Shaping a two-helix minibinder for a bacterial JAB domain protein

The target is a JAB domain-containing protein from Gammaproteobacteria. The binding site lies mostly on its beta strands and neighboring loops, where greasy side chains mix with charged ones.

Target sequence: MFAPDLNSELVLRNQSGGLVIVETAALRALNKYRQLHKNQCEQGGVLIGEVRPPHIIITHITEPGPADIATRFGFTRKKQHHQHQVDQHWLTSGGFLTYIGEWHTHPEPNPTPSCIDLSSWRKGLPYDRPSIVVIIGQQLDWWGYYEKGKCLTLANEHAG

The starting design is a 63-residue minibinder with two helices: MSRRLREKVRRDVERYKRELERAREERERYSRGTSPRDARTAVDYAALVDSLELWIRKLERLL

Predicted structure:
Amino acid sequence: MFAPDLNSELVLRNQSGGLVIVETAALRALNKYRQLHKNQCEQGGVLIGEVRPPHIIITHITEPGPADIATRFGFTRKKQHHQHQVDQHWLTSGGFLTYIGEWHTHPEPNPTPSCIDLSSWRKGLPYDRPSIVVIIGQQLDWWGYYEKGKCLTLANEHAG
Amino acid sequence: MSRRLREKVRRDVERYKRELERAREERERYSRGTSPRDARTAVDYAALVDSLELWIRKLERLL
């Protein structure tokens, strides 16, 4: 779980040695949705980037729209709007930018996945490839690696 | 980054460099073709070259 630095790329690792690099544009986009005030609803979307095994770069996110269902404590993504954003990035990148995973917010400073989050990921994330998941807290963020029903916390790698 | 992770990333970068060299050769090969399919394939390899160059730059900055 890590405090955001919006001026530097975030570099994470999974336990098997793959890196996940999150570009500043994606970090800044995520930062807009923090639930800092009581009247802000939970938000969410899709993570977009490129995979060159075993490494991942996250460059963009999809952002919520009016068809999505949001409450202070829950968010349901409507697939059409988010799929359109994914398709647009895929097209404009020549087929290199694709779905990487999911993001959503929690109204707490230091989030960890809830039972509801884990259930939603088991039902909604692709079974046949890994996904990156992130929960955006009020102060810190939780980044995870999800594969075949298992969710592991990603470790921060300090830029040297 | 730990010594083991740094060495793994170095090996991955070297693998990407070999892929890049192959992609450059294929781009050149299909650039010499005259069919629309050859031209489209050359464009695809040009995009692959650009992607591999970016990946190598990003990873080498971490080493």

All structures and outcomes here are computed, with no experiment behind them. Each step makes substitutions in the reference, meaning the best design so far, and is judged against it.

Would Y16F/R61S hurt the binder's predicted grip? No, it should hold steady. In helix 1, binder Tyr16 hydrogen-bonds to the backbone of target Arg52 and Pro53 and rests against Arg52 and His55. Phenylalanine, lacking the hydroxyl, keeps only the packing on Arg52. In helix 2, binder Arg61 merely grazes target Glu9, and serine makes no lasting contact. The lost interactions seem dispensable, but the reference stays.

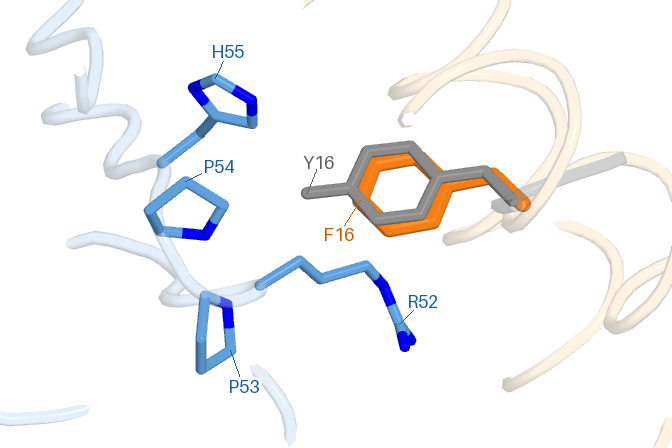
Y16F beside target Arg52, Pro53 and His55, with the old side chain gray, the new one orange and target residues blue. The close-ups each come from a single predicted structure, whose polar contacts are dashed; the text follows the consensus of the predictions, so the two can differ.

How does L59Q rate as a modification? Very harmful, by the prediction. Binder Leu59, in helix 2, only brushes target Leu19, Ile21 and His55, yet with glutamine no reliable pose emerges. Such light contacts hardly explain the loss, though a polar amide may suit this greasy patch poorly or unsettle the binder's own fold.

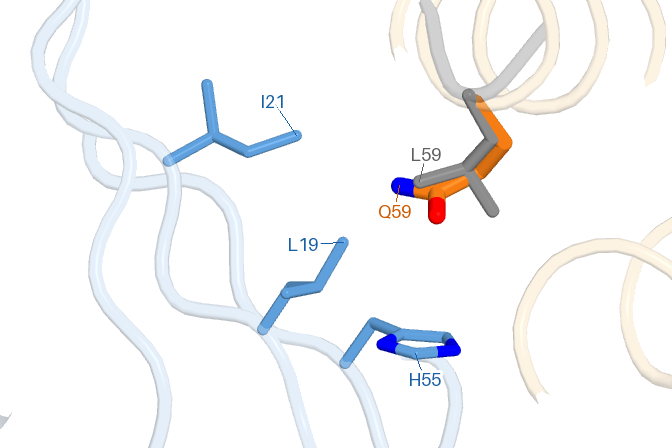
L59Q laid onto the reference pose, near target Leu19, Ile21 and His55.

Is M1F/Y16K bad news for binding? Yes, very bad news computationally, with no convincing pose. Binder Met1, at the chain's tip, only skims target Glu157. Lysine at 16 replaces the ring lying against target Arg52 with a like charge. Repulsion is plausible, especially as phenylalanine is tolerated there, but M1F could also contribute.

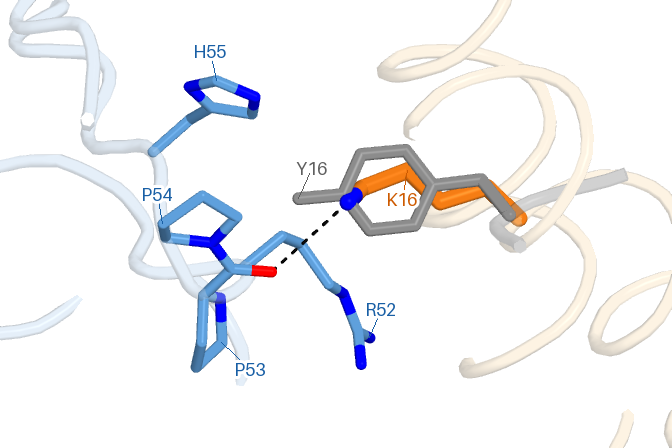
Y16K beside target Arg52, Pro53 and His55.

True or false: with S51A, the binder is predicted to bind less well than the reference? True, and by a wide margin. Binder Ser51, in helix 2, hydrogen-bonds to target Glu50 and Arg52 while touching Phe96. Alanine keeps only the Phe96 contact. Binder Leu52 also leaves target Arg52, although Leu59 settles against target His55. Since the substitution removes just a hydroxyl, those hydrogen bonds look important.

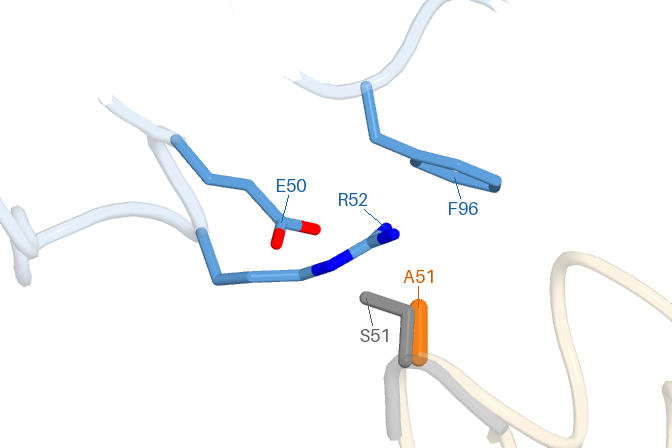
S51A among target Glu50, Arg52 and Phe96.

Would D44Q/L54H weaken the modelled interaction? No, it would improve it, and this variant becomes the reference. Both positions lie in helix 2, and 44 has no stable target contact either way. Binder Leu54 has none either, but histidine hydrogen-bonds to target Glu23 and leans on Ile57, suiting a spot where charge and grease meet.

Elsewhere, binder Glu19 gains a salt bridge to target Arg52, Met1 reaches Glu157, and Lys8 moves from Gly17 to Pro54, while binder Leu5 leaves Gly17 and Leu19. His54 is the tempting explanation, but neither substitution is tested alone.

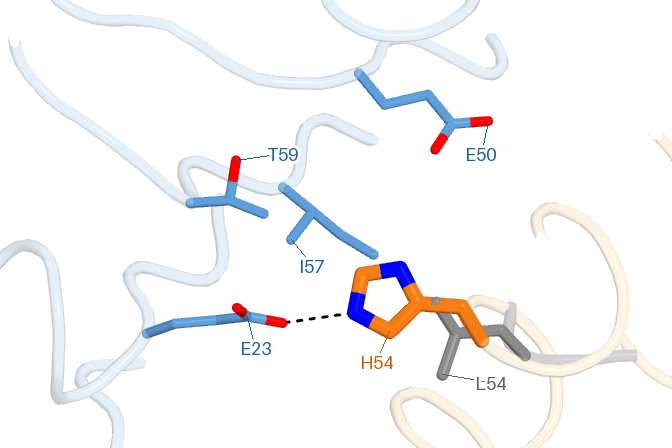
L54H with target Glu23, Glu50, Ile57 and Thr59.

What rating does K8I/V9N earn? Strongly harmful, most likely, as the variant finds no dependable pose. In helix 1, binder Lys8 lies against target Pro54, and Val9 lightly touches Leu19 and His55. Isoleucine removes a flexible charged side chain, while asparagine is polar and a poor helix former. Either could disturb how this helix sits.

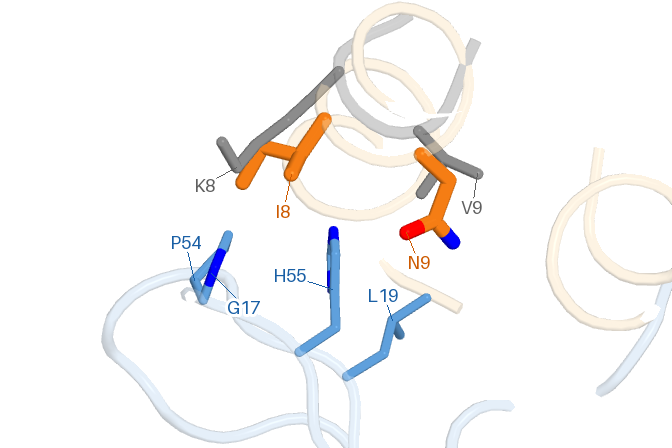
K8I/V9N laid onto the reference pose, near target Gly17, Leu19, Pro54 and His55.

May I ask whether E19Q/K58Y spells trouble? Yes, a large drop in binding is predicted. Neutral glutamine gives up binder Glu19's salt bridge to target Arg52. In helix 2, binder Lys58 pairs with target Glu9 and Glu23 and lies along Ile57; tyrosine touches both glutamates and Ile21 but cannot balance the charge. Binder Met1 and His54 also lose packing. The missing charge pairs are the likely cause, in unknown proportions.

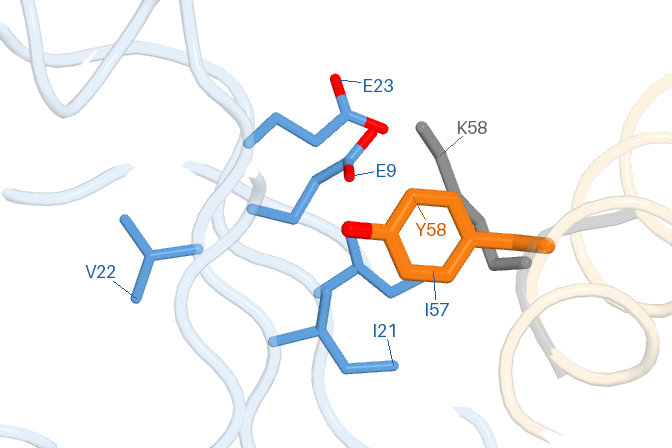
K58Y near target Glu9, Ile21, Glu23 and Ile57.

True or false: L62A leaves the binder behind the reference? False; it is predicted to bind better and becomes the new reference. Near the end of helix 2, alanine still touches target Val11, as leucine does. Binder Leu5 regains target Leu19, and Leu59 now rests on His55. The smaller side chain may let the helices settle more snugly.

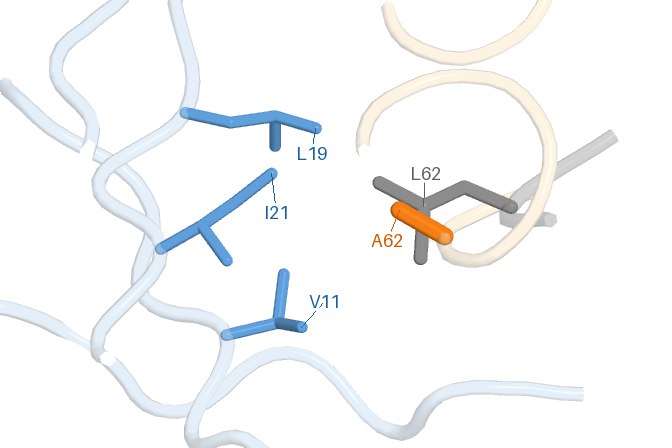
L62A beside target Val11, Leu19 and Ile21.

Would K58L/L59A loosen the predicted hold on the target? Yes, greatly. Leucine at 58 still touches target Glu9, Glu23 and Ile57, but without salt bridges. Alanine at 59 loses target His55 and only grazes Ile21. Binder His54 slips off Ile57, while Leu5 picks up Glu157. Lost charge and lost bulk may both matter.

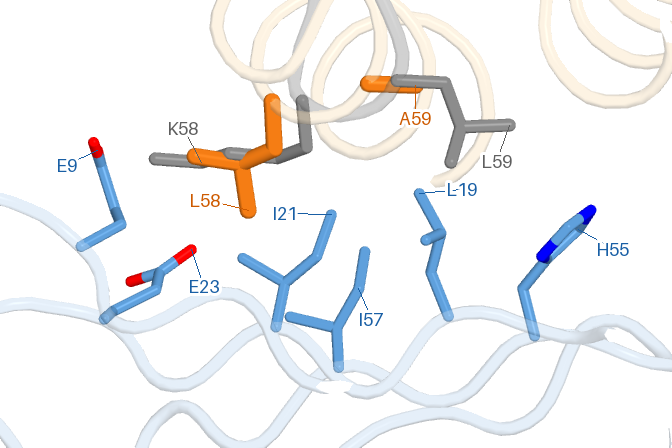
K58L/L59A facing target Glu9, Ile21, Glu23, His55 and Ile57.

How should we rate W55F? Neutral, most likely, so the reference keeps its tryptophan. Binder Trp55 sits centrally, against target Glu50, Val51, Arg52, His55, Ile56 and Ile57, with a hydrogen bond to Glu50. Phenylalanine loses that bond and Ile56 but keeps the rest. Binder Glu19's salt bridge also goes, while Tyr16 regains target His55 and the Arg52 backbone. A smaller aromatic ring apparently suffices.

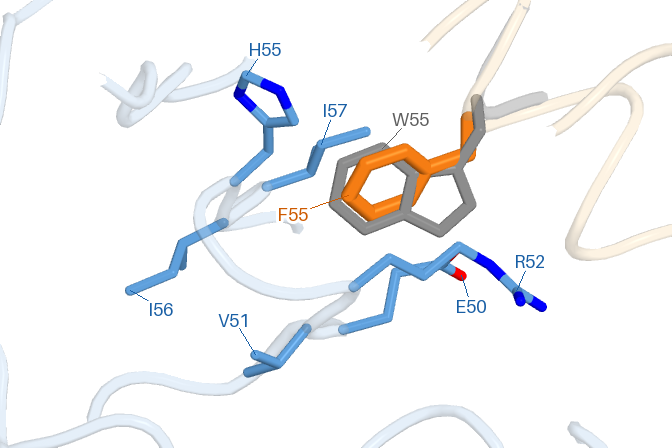
W55F against target Glu50, Val51, Arg52, His55, Ile56 and Ile57.

Does S51H bode ill for binding? Yes, the modelled loss is large. Histidine keeps serine's hydrogen bond to target Glu50 and its Phe96 contact, but only presses against Arg52. Binder Leu48, Leu52 and His54 lose their packing on target Phe96, Arg52 and Ile57, respectively. Binder Lys8 gains Gly17, but Arg15 ends up near the like-charged Arg52. The ring is probably too bulky here.

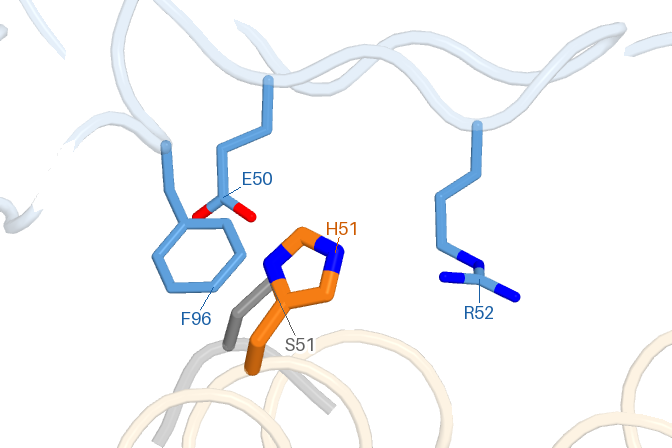
S51H among target Glu50, Arg52 and Phe96.

True or false: L5I/E19L falls short of the reference? True, far short in the prediction, with no trustworthy pose. Binder Leu5 nestles against target Arg13 and Leu19, and isoleucine branches closer to the backbone, which may fit or support the helix less well. Leucine at binder position 19 cannot form the salt bridge to target Arg52. The two effects are not separated.

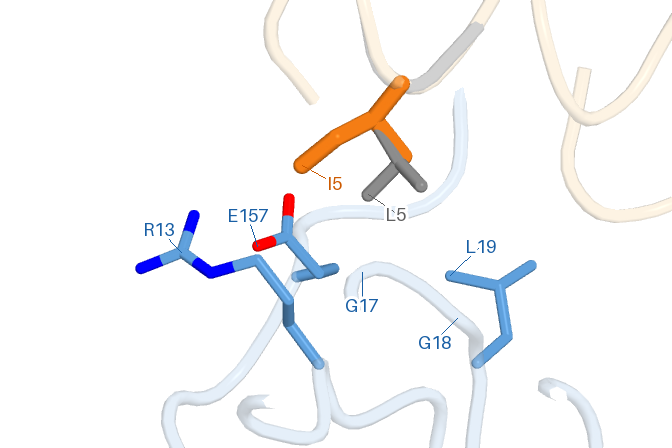
L5I laid onto the reference pose, near target Arg13, Gly17, Leu19 and Glu157.

Would L52K/H54N cost the binder some grip? Yes, it is predicted to weaken binding. Like binder Leu52, lysine lies against target Arg52, but it brings a like charge. Asparagine at 54 loses histidine's hydrogen bond and only skims target Glu23 and Ile57. Binder Glu19's salt bridge disappears, though Lys58 gains target Ile21. Repulsion and shorter reach are both plausible causes.

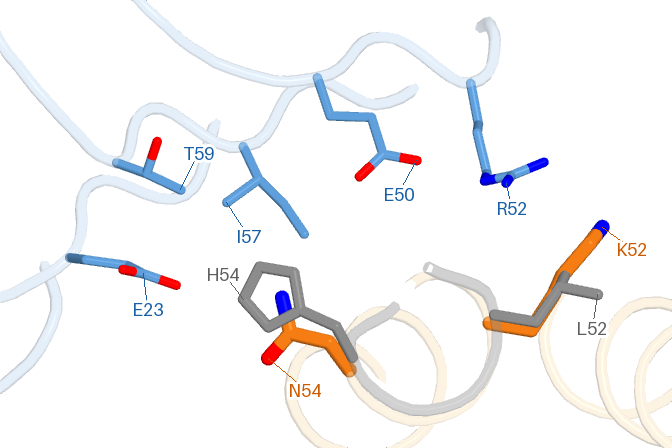
L52K/H54N near target Glu23, Glu50, Arg52 and Ile57.

How does D12S/K58Y measure up? It is expected to be very harmful, and no clear pose is found. In helix 1, binder Asp12 hydrogen-bonds to target His55, which the shorter, neutral serine may not reach. Tyrosine again removes the charge facing target Glu9 and Glu23, so the loss cannot be pinned on D12S.

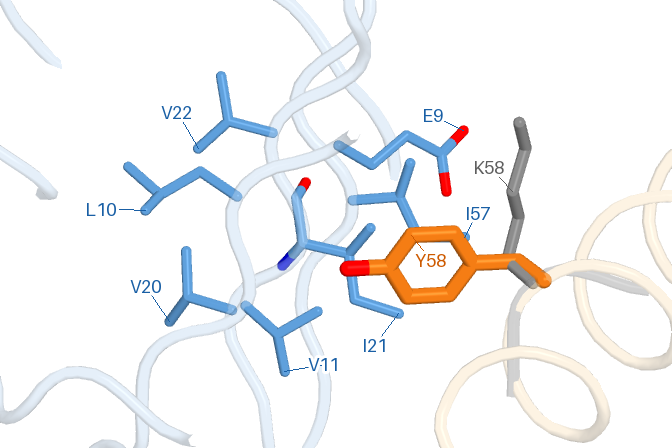
K58Y laid onto the reference pose, near target Glu9, Val11, Ile21 and Ile57.

Is S51G unwelcome news? Yes, predicted binding is much weaker. Glycine keeps none of serine's contacts with target Glu50, Arg52 and Phe96, and it tends to loosen helices. Binder His54 leaves Ile57, Lys8 shifts from Pro54 to Gly17, and Leu5 gains Glu157. Together with alanine and histidine, this suggests position 51 needs both small size and hydrogen bonding.

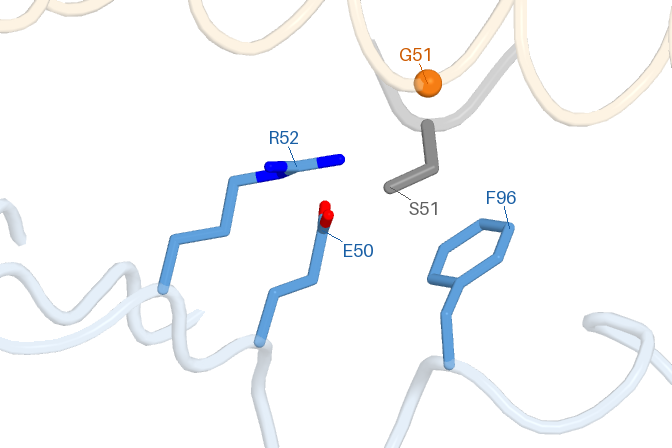
S51G among target Glu50, Arg52 and Phe96.

True or false: E19L/R61L binds less well than the reference? True, much less well as modelled. Neither leucine makes a lasting contact, so binder Glu19's salt bridge to target Arg52 and Arg61's faint touch on Glu9 both vanish. Glu19 is the likelier culprit, since an earlier variant tolerates serine at 61. Yet W55F loses the same bridge without penalty, so contacts explain this only partly.

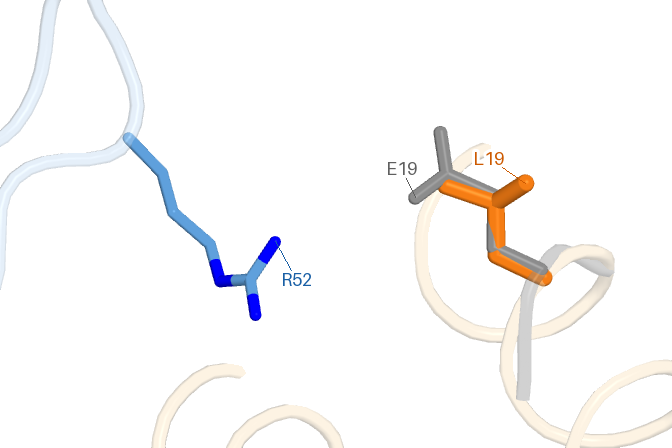
E19L opposite target Arg52.

Would K58N/L59F harm the interaction? Yes, it is expected to weaken it. Asparagine at 58 hydrogen-bonds to target Glu23 and touches Ile21 and Ile57, but loses lysine's salt bridges. Phenylalanine at 59 extends leucine's His55 contact to target Leu19 and Ile21, and binder Leu5 gains Glu157. The extra packing does not appear to make up for the missing charge.

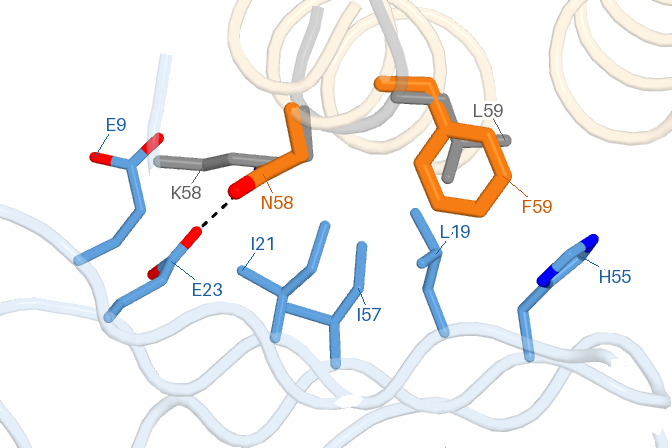
K58N/L59F facing target Glu9, Leu19, Ile21, Glu23, His55 and Ile57.

What is the verdict on K58L/A62K? Very harmful, according to the prediction. Leucine at 58 touches only target Ile21, while lysine at 62 trades alanine's Val11 contact for a salt bridge to Glu9. The pose shifts, and binder Met1, Leu5 and Lys8 lose their contacts with target Glu157, Leu19 and Pro54, respectively. A charge one helical turn away, with no bridge to Glu23, seems a poor replacement.

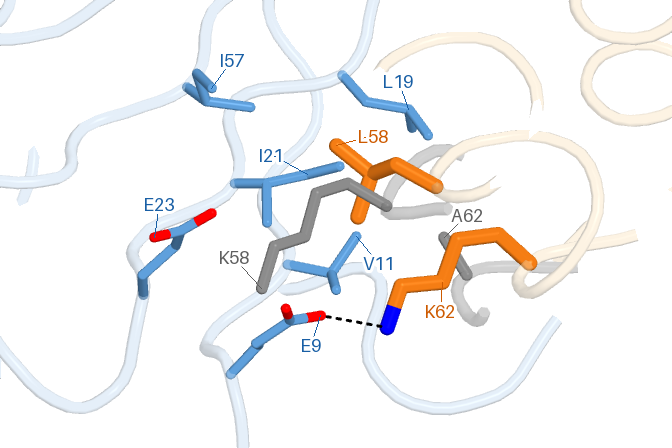
K58L/A62K near target Glu9, Val11, Ile21 and Glu23.

The best design overall carries D44Q/L54H/L62A. It is predicted to bind better than the start, with a confidently modelled interface: MSRRLREKVRRDVERYKRELERAREERERYSRGTSPRDARTAVQYAALVDSLEHWIRKLERAL

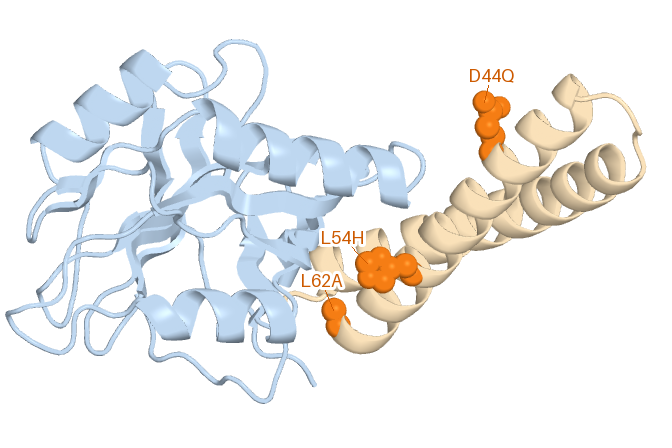
The whole final complex, with the target pale blue, the binder pale orange and the side chains that differ from the start as orange spheres.

What does this target want? The predictions favor an interface carried mainly by helix 2, with serine at binder position 51 bonding to target Glu50 and Arg52, and tryptophan or phenylalanine at 55 lying across the central strands. They favor lysine at 58 between target Glu9 and Glu23, leucine at 59, and a small alanine at 62 against Val11. Histidine at 54, reaching Glu23 and Ile57, is favored in company with Gln44.

On helix 1, they favor an aromatic ring at 16 and glutamate at 19 beside target Arg52, with Leu5, Lys8, Val9 and Asp12 left in place. They disfavor removing or enlarging the serine at 51, glutamine at 59, neutralizing 19 or 58, and lysine at 16 or 52 next to target Arg52. Apart from positions 51, 55, 59 and 62, these lessons come from paired substitutions and are less certain.